The target is the bifunctional protein PyrR from Gemmatimonadetes.

Target sequence: MTHNVLDEAAARGLLAELSAQLDRAIEPEARLILIGIHRRGDSIAAEIGHHLEPTRGPIPIGSLDITLYRDDFGQVGALPTVGTTRIPESIEGAHIVIVDDVLHTGRTIRAALQELSDFGRARRIQLCVLVDRGGRQLPIQPDYVGRVIEVGPNQDVAVRVADTDGGWGVDIVALRAGREAGA

Starting minibinder sequence: SAEELFQEQKENLMVIHEKVLRRLKYHTPGSTSPLANDLRRRMAALKDILDNDPSFDPMEVFNQLMSVKGQAR

This is the structural model for those sequences.
């Protein structure tokens, strides 16, 4: 049922590799802001920031809760729980990298882009994901990818992060009933 | 408890109010149109309810916030 694809050491290695991709691609003078998609994107963004700090100094890191911007939002009769979005400084003219754990349909990223538009006009917005599992329903692709993992129609990808799940890792799991859109 | 649930819902609605207000400000900067003014009045009234009404209906406040969000473009 659950199949471990990356253990702790392998997942940490992937985070370091992903961070190096950003460091190589992004100009040193760019005003870089990392913005994690809550929840696990926050942890990944923080880890990337730690990896980049020796060469770039402290990097501003924000967090998005995209609940109100999801396109499947509209249930009547239930008050959704909505977390705080925190953007540490103006995004005007900034080079934004959105960070998420798994890219699937692209619908989570569409919502993130819509919410960010309420904060101003960035110079550039790129997408960084730890895992790309495919299955796009929108024309959205990542700029930085840790691992491409293809899964079957009854499978999903789960990323574990230290502060939420007690450690780092990537697993293939059975798709649960009623579960459709991921990231 | 019922009191704890209400407080959690109120705090949640305050976050939602902030997000909707930000959207409104971004899409209606400096506008004095009747619609923009109406939306601003409704947001102010909802803020007053959240701050001062100890027994508001959380779902009613939520539905009004979503109405404003839908009209802010």
């Amino acid at each position: 049922m659950t199949h471990n694809v990356l253990d702790e050491a392998a997942a940490r290695g992937l985070l370091a590799e992903l961070s190096a991709q950003l460091d190589r691609a992004i100009e040193p003078e760019a005003r870089l802001i990392l913005i994690g998609i809550h929840r696990r994107g926050d942890s990944i963004a923080a880890e990337i920031g730690h990896h980049l700090e020796p060469t770039r100094g402290p990097i501003p890191i924000g967090s998005l809760d995209i609940t109100l911007y999801r396109d499947d939002f509209g249930q009547v009769g239930a008050l959704p729980t909505v977390g705080t979005t925190r953007i540490p400084e103006s995004i005007e003219g900034a080079h934004i990298v959105i960070v998420d754990d798994v890219l699937h349909t692209g619908r989570t990223i569409r919502a993130a882009l819509q919410e960010l538009s309420d904060f101003g006009r960035a110079r550039r917005i790129q997408l960084c994901v730890l895992v790309d599992r495919g299955g796009r329903q929108l024309p959205i692709q990542p700029d930085y990818v840790g691992r491409v993992i293809e899964v079957g129609p009854n499978q999903d990808v789960a990323v574990r992060v230290a502060d939420t799940d007690g450690g780092w890792g990537v697993d293939i799991v059975a798709l649960r009933a009623g579960r459709e859109a991921g990231a | 408890s019922a009191e704890e649930l209400f407080q959690e819902q109120k705090e949640n609605l305050m976050v939602i109010h902030e997000k909707v207000l930000r959207r409104l400000k971004y899409h209606t900067p400096g506008s004095t149109s009747p619609l923009a003014n109406d939306l601003r009045r409704r947001m102010a009234a909802l803020k007053d309810i959240l701050d001062n009404d100890p027994s508001f209906d959380p779902m009613e406040v939520f539905n009004q916030l979503m109405s404003v969000k839908g009209q802010a473009r």

Every structure and outcome here comes from a computer model, and none has been checked by experiment.

## Variant 1: position 15

We begin in the binder's first helix, with Val15 to Ala. Predicted binding is essentially unchanged. The valine only grazes the target's Val82, Gly83 and Thr84, and the smaller alanine still brushes Val82. Farther along the helix, the binder's His27 gains a hydrogen bond to the target's Asp118, while the binder's Arg22 stops resting against that aspartate. Trimming such a marginal contact apparently costs little, and we keep the starting design.

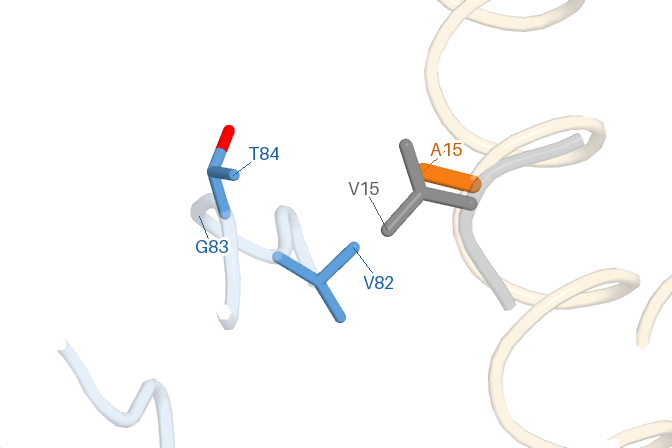
Val15 to Ala beside the target's Val82, Gly83 and Thr84, with the old side chain in gray, the new one in orange and target residues in blue. Throughout, dashed lines are the polar contacts of just the one model drawn; the discussion ignores those that don't recur across predictions.

## Variant 2: position 66

In the third helix we try Met66 to Phe, and predicted binding is sharply reduced. The methionine lies against the target's Leu68 and Phe73. With phenylalanine, the model cannot place the binder reliably, so we have no new contacts to inspect. Both side chains are hydrophobic, but methionine can bend to fit its neighbors, and a rigid ring may be the wrong shape for this spot. Met66 stays.

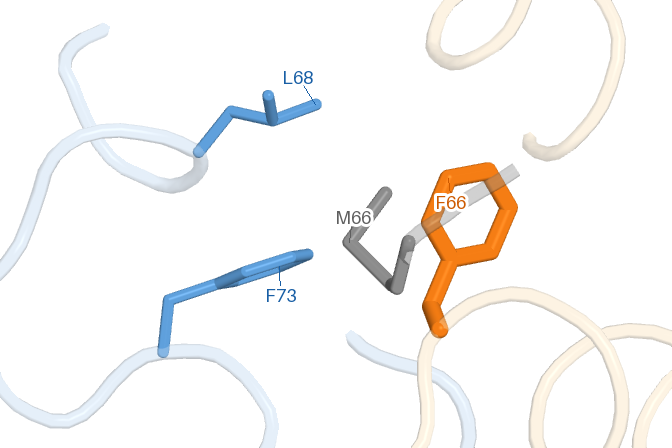
Met66 to Phe, shown with the target's Leu68 and Phe73.

## Variant 3: position 12

Back in the first helix, Asn12 to Tyr leaves predicted binding greatly reduced. Look at what the asparagine does: it hydrogen bonds to the backbone of the target's Pro80 and Val82, and sits against Thr81 between them. A short amide suits an exposed loop backbone because it can both donate and accept hydrogen bonds. Tyrosine is probably too long and bulky to do the same, though this variant gives no dependable structure to confirm it. We keep Asn12.

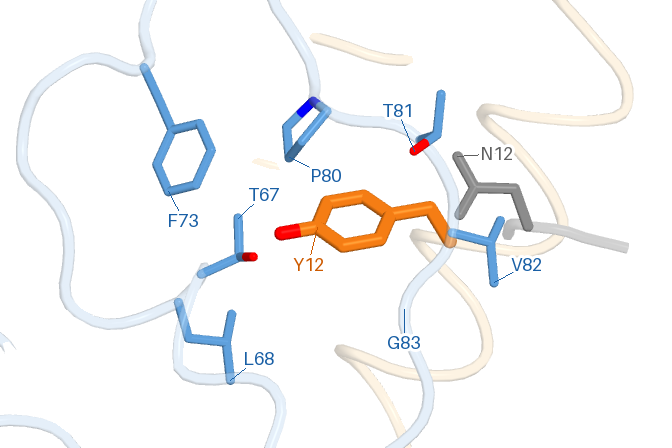
Asn12 to Tyr among the target's Thr67, Leu68, Phe73 and Pro80 through Gly83.

## Variant 4: position 9

One turn earlier in that helix, Gln9 to Asn leaves predicted binding about where it was. The glutamine rests on the target's Leu79, and so does the shorter asparagine. Elsewhere, the binder's Val15 settles against the target's Val82, and the binder's His27 again gains a contact with the target's Asp118 as Arg22 loses one. The exact reach at position 9 seems to matter little, and the starting design remains our reference.

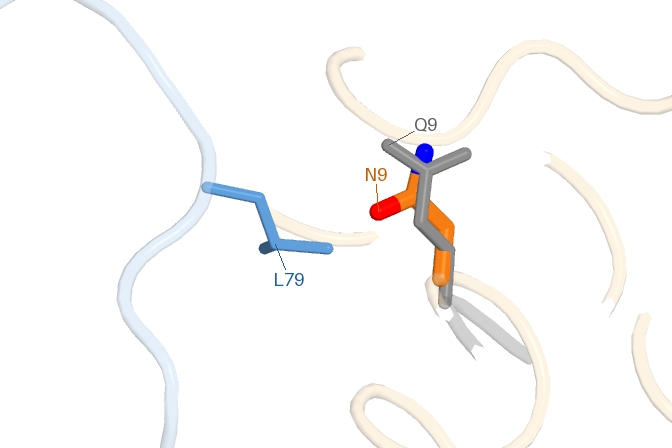
Gln9 to Asn next to the target's Leu79.

## Variant 5: position 19

What about Lys19 to Arg, in the middle of the first helix? Predicted binding is reduced. The lysine's carbon chain runs along the target's Leu68 and Val82, while its tip hydrogen bonds to Thr85 and the backbone of Asp65 and forms a salt bridge with Glu115. Arginine keeps the positive charge, yet its placement on the target is uncertain. My inference is that this site needs the compact tip of lysine as well as its charge. We leave Lys19 in place.

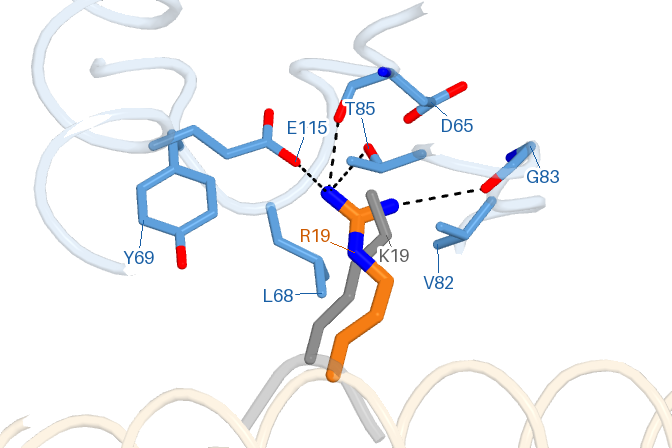
Lys19 to Arg with the target's Asp65, Leu68, Tyr69, Val82, Gly83, Thr85 and Glu115.

## Variant 6: position 26

Near the end of the first helix we make Tyr26 to Arg, and predicted binding is improved. The tyrosine simply leans on the target's Ser117 and Asp118. Arginine keeps the contact with Asp118, extends to Gly120 and hydrogen bonds to the backbone of Ser117. The binder's Val15 also comes to rest on the target's Val82.

Here a target helix gives way to a loop. Such places often expose backbone carbonyls, so a long, positively charged hydrogen bond donor is a plausible fit. This variant becomes the best design so far.

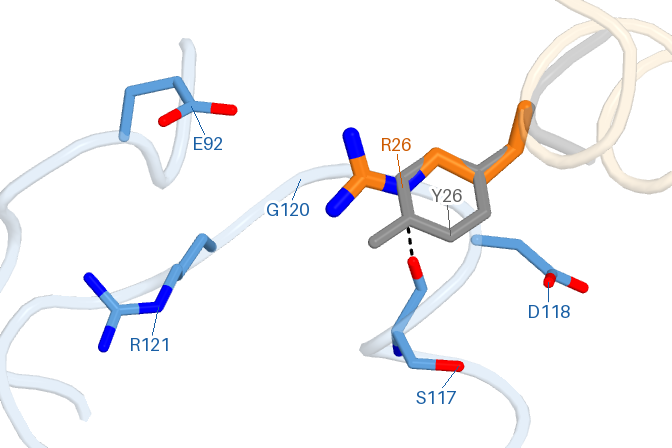
Tyr26 to Arg near the target's Glu92, Ser117, Asp118, Gly120 and Arg121.

## Variant 7: positions 29 and 62

Now two mutations come together, Pro29 to Lys in a loop and Phe62 to Ala in the third helix. Predicted binding is improved over the best design so far. Neither residue at position 29 touches the target consistently. Phe62 lies against the target's Phe73, Leu79 and Pro80, whereas alanine reaches only Leu79. Around that leucine, the binder's Ile16 gains a contact while its Gln9 and Met59 lose theirs.

Perhaps removing the ring lets the target loop settle differently, or perhaps the lysine alters the binder's own loop or overall charge. The contacts do not settle it, and we cannot credit either mutation alone. Both are carried forward.

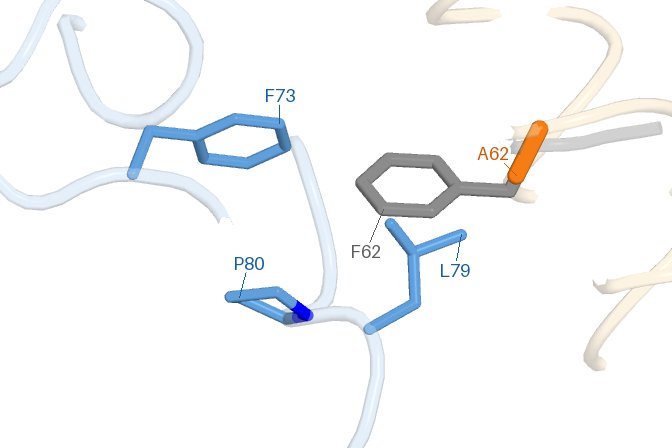
Phe62 to Ala, drawn with the target's Phe73, Leu79 and Pro80.

## Variant 8: position 62

Starting from that design, we change Ala62 to Gln. Predicted binding is reduced by a wide margin. Glutamine touches the target's Leu79 just as alanine does, but the binder shifts on the target, and its Ile16 loses contact with that leucine. Size alone is an unconvincing explanation, since the larger phenylalanine was accommodated earlier. More likely, a polar amide sits poorly in these hydrophobic surroundings. We stay with alanine.

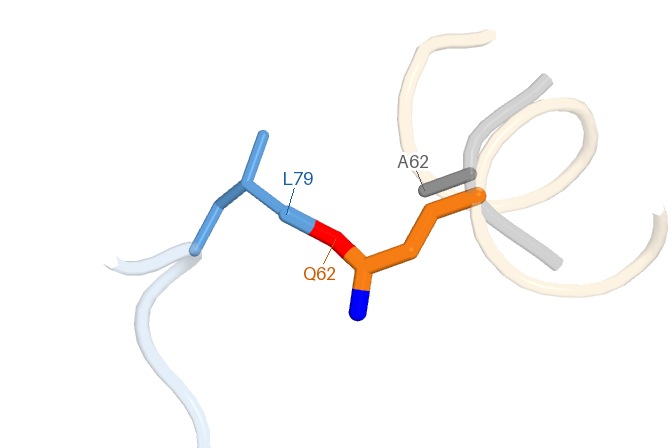
Ala62 to Gln beside the target's Leu79.

## Variant 9: position 16

With Ile16 to Gln, in the first helix, predicted binding is much reduced. In the best design so far, the isoleucine nestles against the target's Leu79 and Val82. The glutamine variant has no trustworthy bound arrangement, so we can only reason from chemistry. Burying an amide among nonpolar side chains takes away its water without offering hydrogen bonds in return. Ile16 is retained.

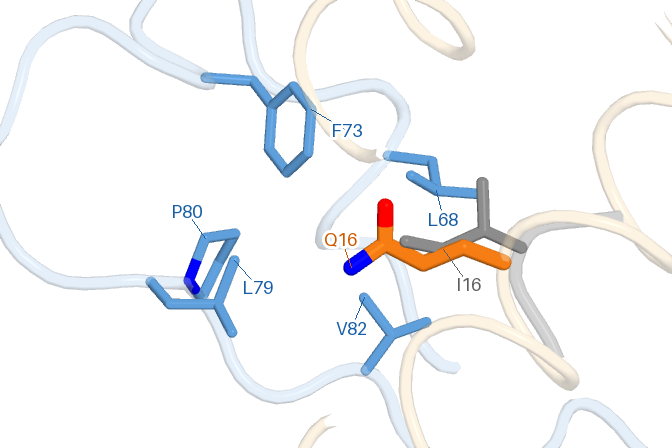
Ile16 to Gln among the target's Leu68, Phe73, Leu79, Pro80 and Val82.

## Variant 10: position 22

Farther along the same helix comes Arg22 to Glu, and the result is heavily reduced predicted binding. The arginine lies across the target's Asp118 and Phe119, and with glutamate the model finds no convincing way to seat the binder. Repulsion from Asp118 could contribute. But the mutation also shortens the side chain and removes its flat guanidinium group, so we cannot blame charge alone. Arg22 remains.

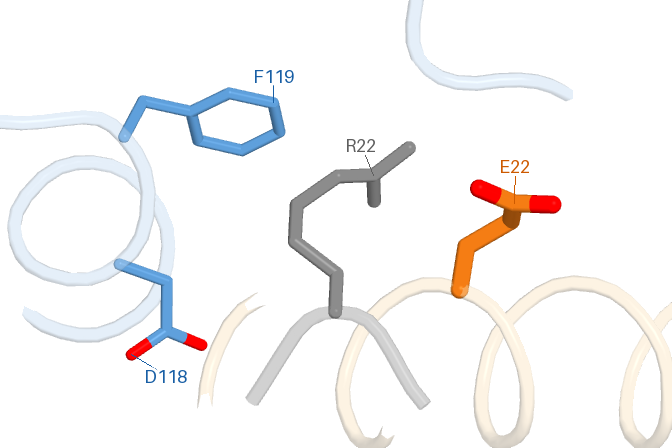
Arg22 to Glu facing the target's Asp118 and Phe119.

## Variant 11: position 69

We return to the third helix for Lys69 to Phe. Predicted binding is improved. In the best design so far, this lysine rests only on the target's Leu68. Phenylalanine keeps that contact and adds one with the target's Tyr69. A leucine and a tyrosine offer a largely nonpolar surface, which an aromatic ring probably covers better than a flexible, charged chain. The binder's Phe69 is carried forward.

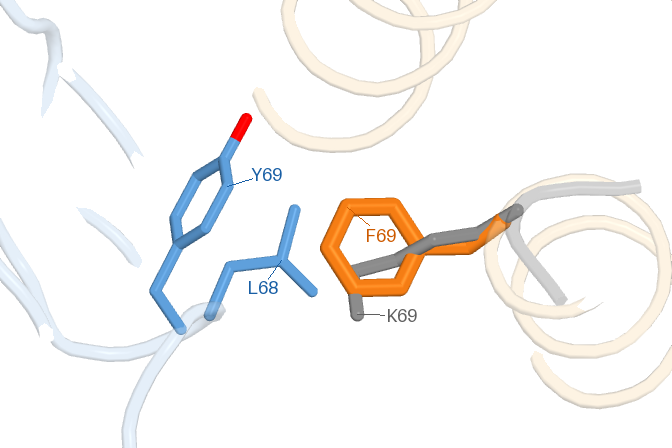
The binder's Lys69 to Phe against the target's Leu68 and Tyr69.

## Variant 12: position 22

On this updated design, Arg22 to Asn gives strongly reduced predicted binding. Where arginine spans the target's Asp118 and Phe119, the short asparagine makes no lasting contact with the target. Since asparagine is neutral, the penalty at this position does not require a negative charge. Losing what arginine supplies appears to be enough, so we keep it.

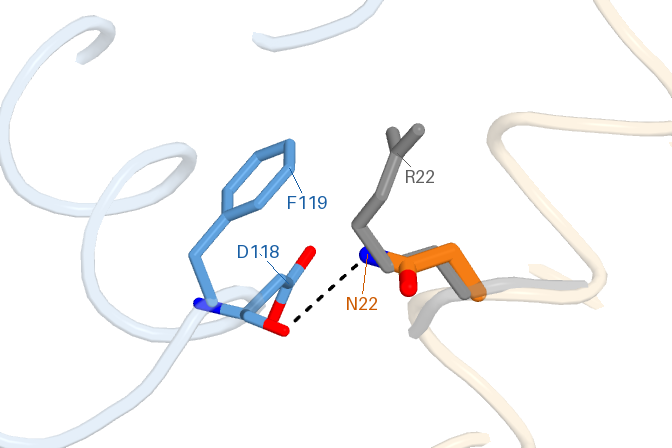
Arg22 to Asn opposite the target's Asp118 and Phe119.

## Variant 13: positions 19 and 20

Next we pair Lys19 to Tyr with Val20 to Ala, both in the first helix, and predicted binding is reduced. The tyrosine is well connected: it lies against the target's Leu68, Tyr69, Val82 and Thr85, and hydrogen bonds to Gly83 and Thr85. However, lysine's salt bridge with Glu115 and its hydrogen bond to the Asp65 backbone are gone. At position 20, valine's faint touch on the target's Leu68 disappears.

Elsewhere on the binder, Gln9 and Met59 regain the target's Leu79, Ala62 loses it, and Val15 leaves the target's Val82. I suspect the added packing cannot replace lysine's polar interactions, but the two mutations are not tested separately. Neither is kept.

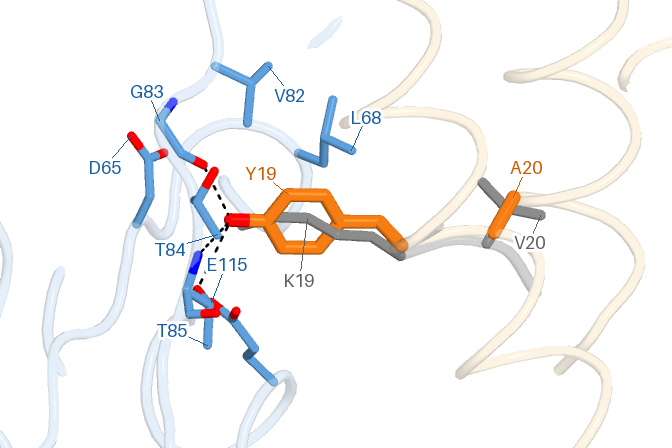
Lys19 to Tyr and Val20 to Ala with the target's Asp65, Leu68, Val82 through Thr85, and Glu115.

## Variant 14: position 16

Ile16 to Leu moves a single branch of the side chain, and it leaves predicted binding reduced. Isoleucine now touches the target's Leu68, Leu79 and Val82, while leucine misses Leu79. The binder's Ala62 also loses that contact, as its Gln9 and Pro58 pick it up. The binder's Lys19 gains a salt bridge with the target's Asp65 but slips off Val82.

Leucine costs less than glutamine did, which suggests that hydrophobicity matters here and that shape refines the fit. We keep isoleucine.

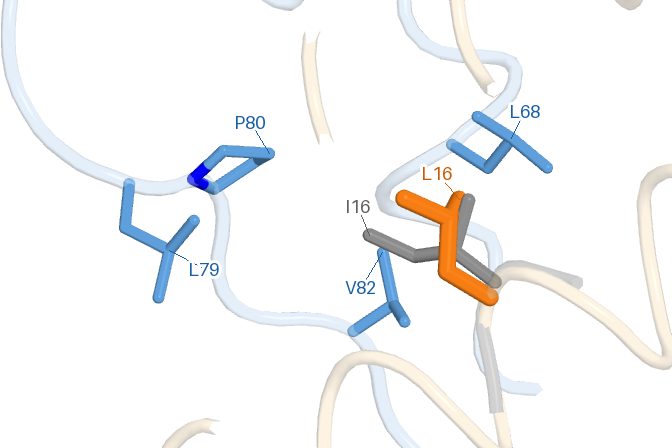
Ile16 to Leu with the target's Leu68, Leu79, Pro80 and Val82.

## Variant 15: position 22

For Arg22 to Lys, predicted binding is greatly reduced. Lysine still touches the target's Phe119 but no longer Asp118, and the binder's Ile16 loses the target's Leu68. So positive charge is not sufficient. Nor is the Asp118 contact likely to be the whole story, since variants 1 and 4 lost it with little effect. Taking glutamate, asparagine and lysine together, the likeliest reading is that the site favors arginine's reach and broad, flat tip. Arg22 stays.

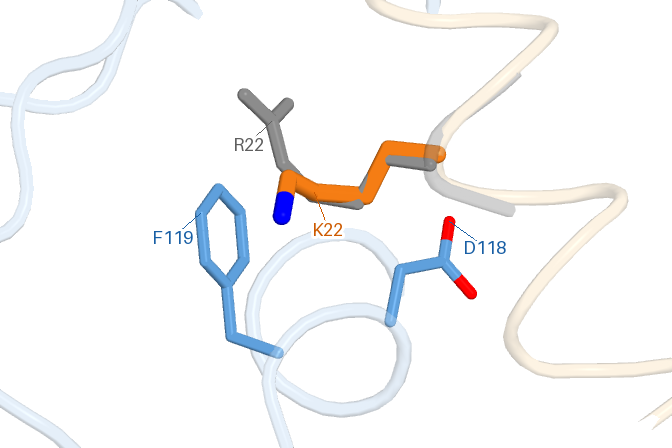
Arg22 to Lys alongside the target's Asp118 and Phe119.

## What the target favors

The best design overall is variant 11, which carries Tyr26 to Arg, Pro29 to Lys, Phe62 to Ala and Lys69 to Phe. Its predicted binding is greatly improved over the start, and its interface is modelled with confidence.

Final sequence: SAEELFQEQKENLMVIHEKVLRRLKRHTKGSTSPLANDLRRRMAALKDILDNDPSFDPMEVANQLMSVFGQAR

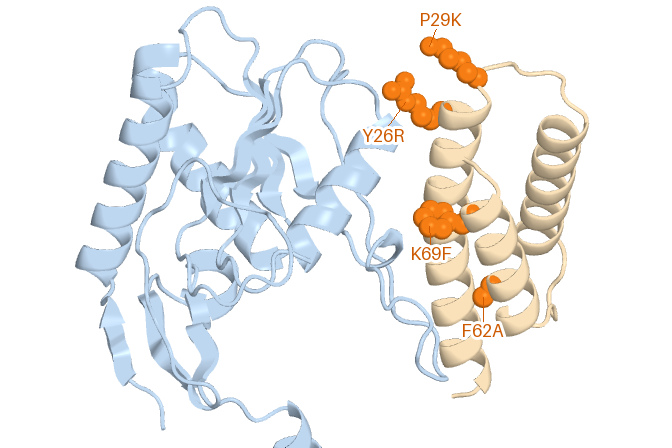
The final complex, with the target in pale blue, the binder in pale orange and side chains that differ from the start as orange spheres.

So what should you take away? Over the target's Leu68, Tyr69, Phe73, Leu79 and Val82, the predictions favor carefully shaped nonpolar side chains on the binder: isoleucine at 16, flexible methionine at 66 and an aromatic ring at 69. Alanine serves at 62, though it arrived together with Lys29.

The predictions also favor specific polar groups along the first helix. The binder's Asn12 meets the backbone of the target's Pro80 and Val82, and its Lys19 reaches Glu115 and nearby hydrogen bond partners. Arginines at 22 and 26 cover the target's stretch from Ser117 to Gly120. The binder's Arg23 and His27 also engage Asp118, and its Leu13 touches Leu79, but these were never varied. Positions 9 and 15 tolerate the modest trimming tried.

The predictions argue against glutamine at 16 or 62, tyrosine at 12 and phenylalanine at 66. They also warn against assuming that similar residues are interchangeable, because leucine at 16, arginine at 19 and lysine at 22 all reduce predicted binding.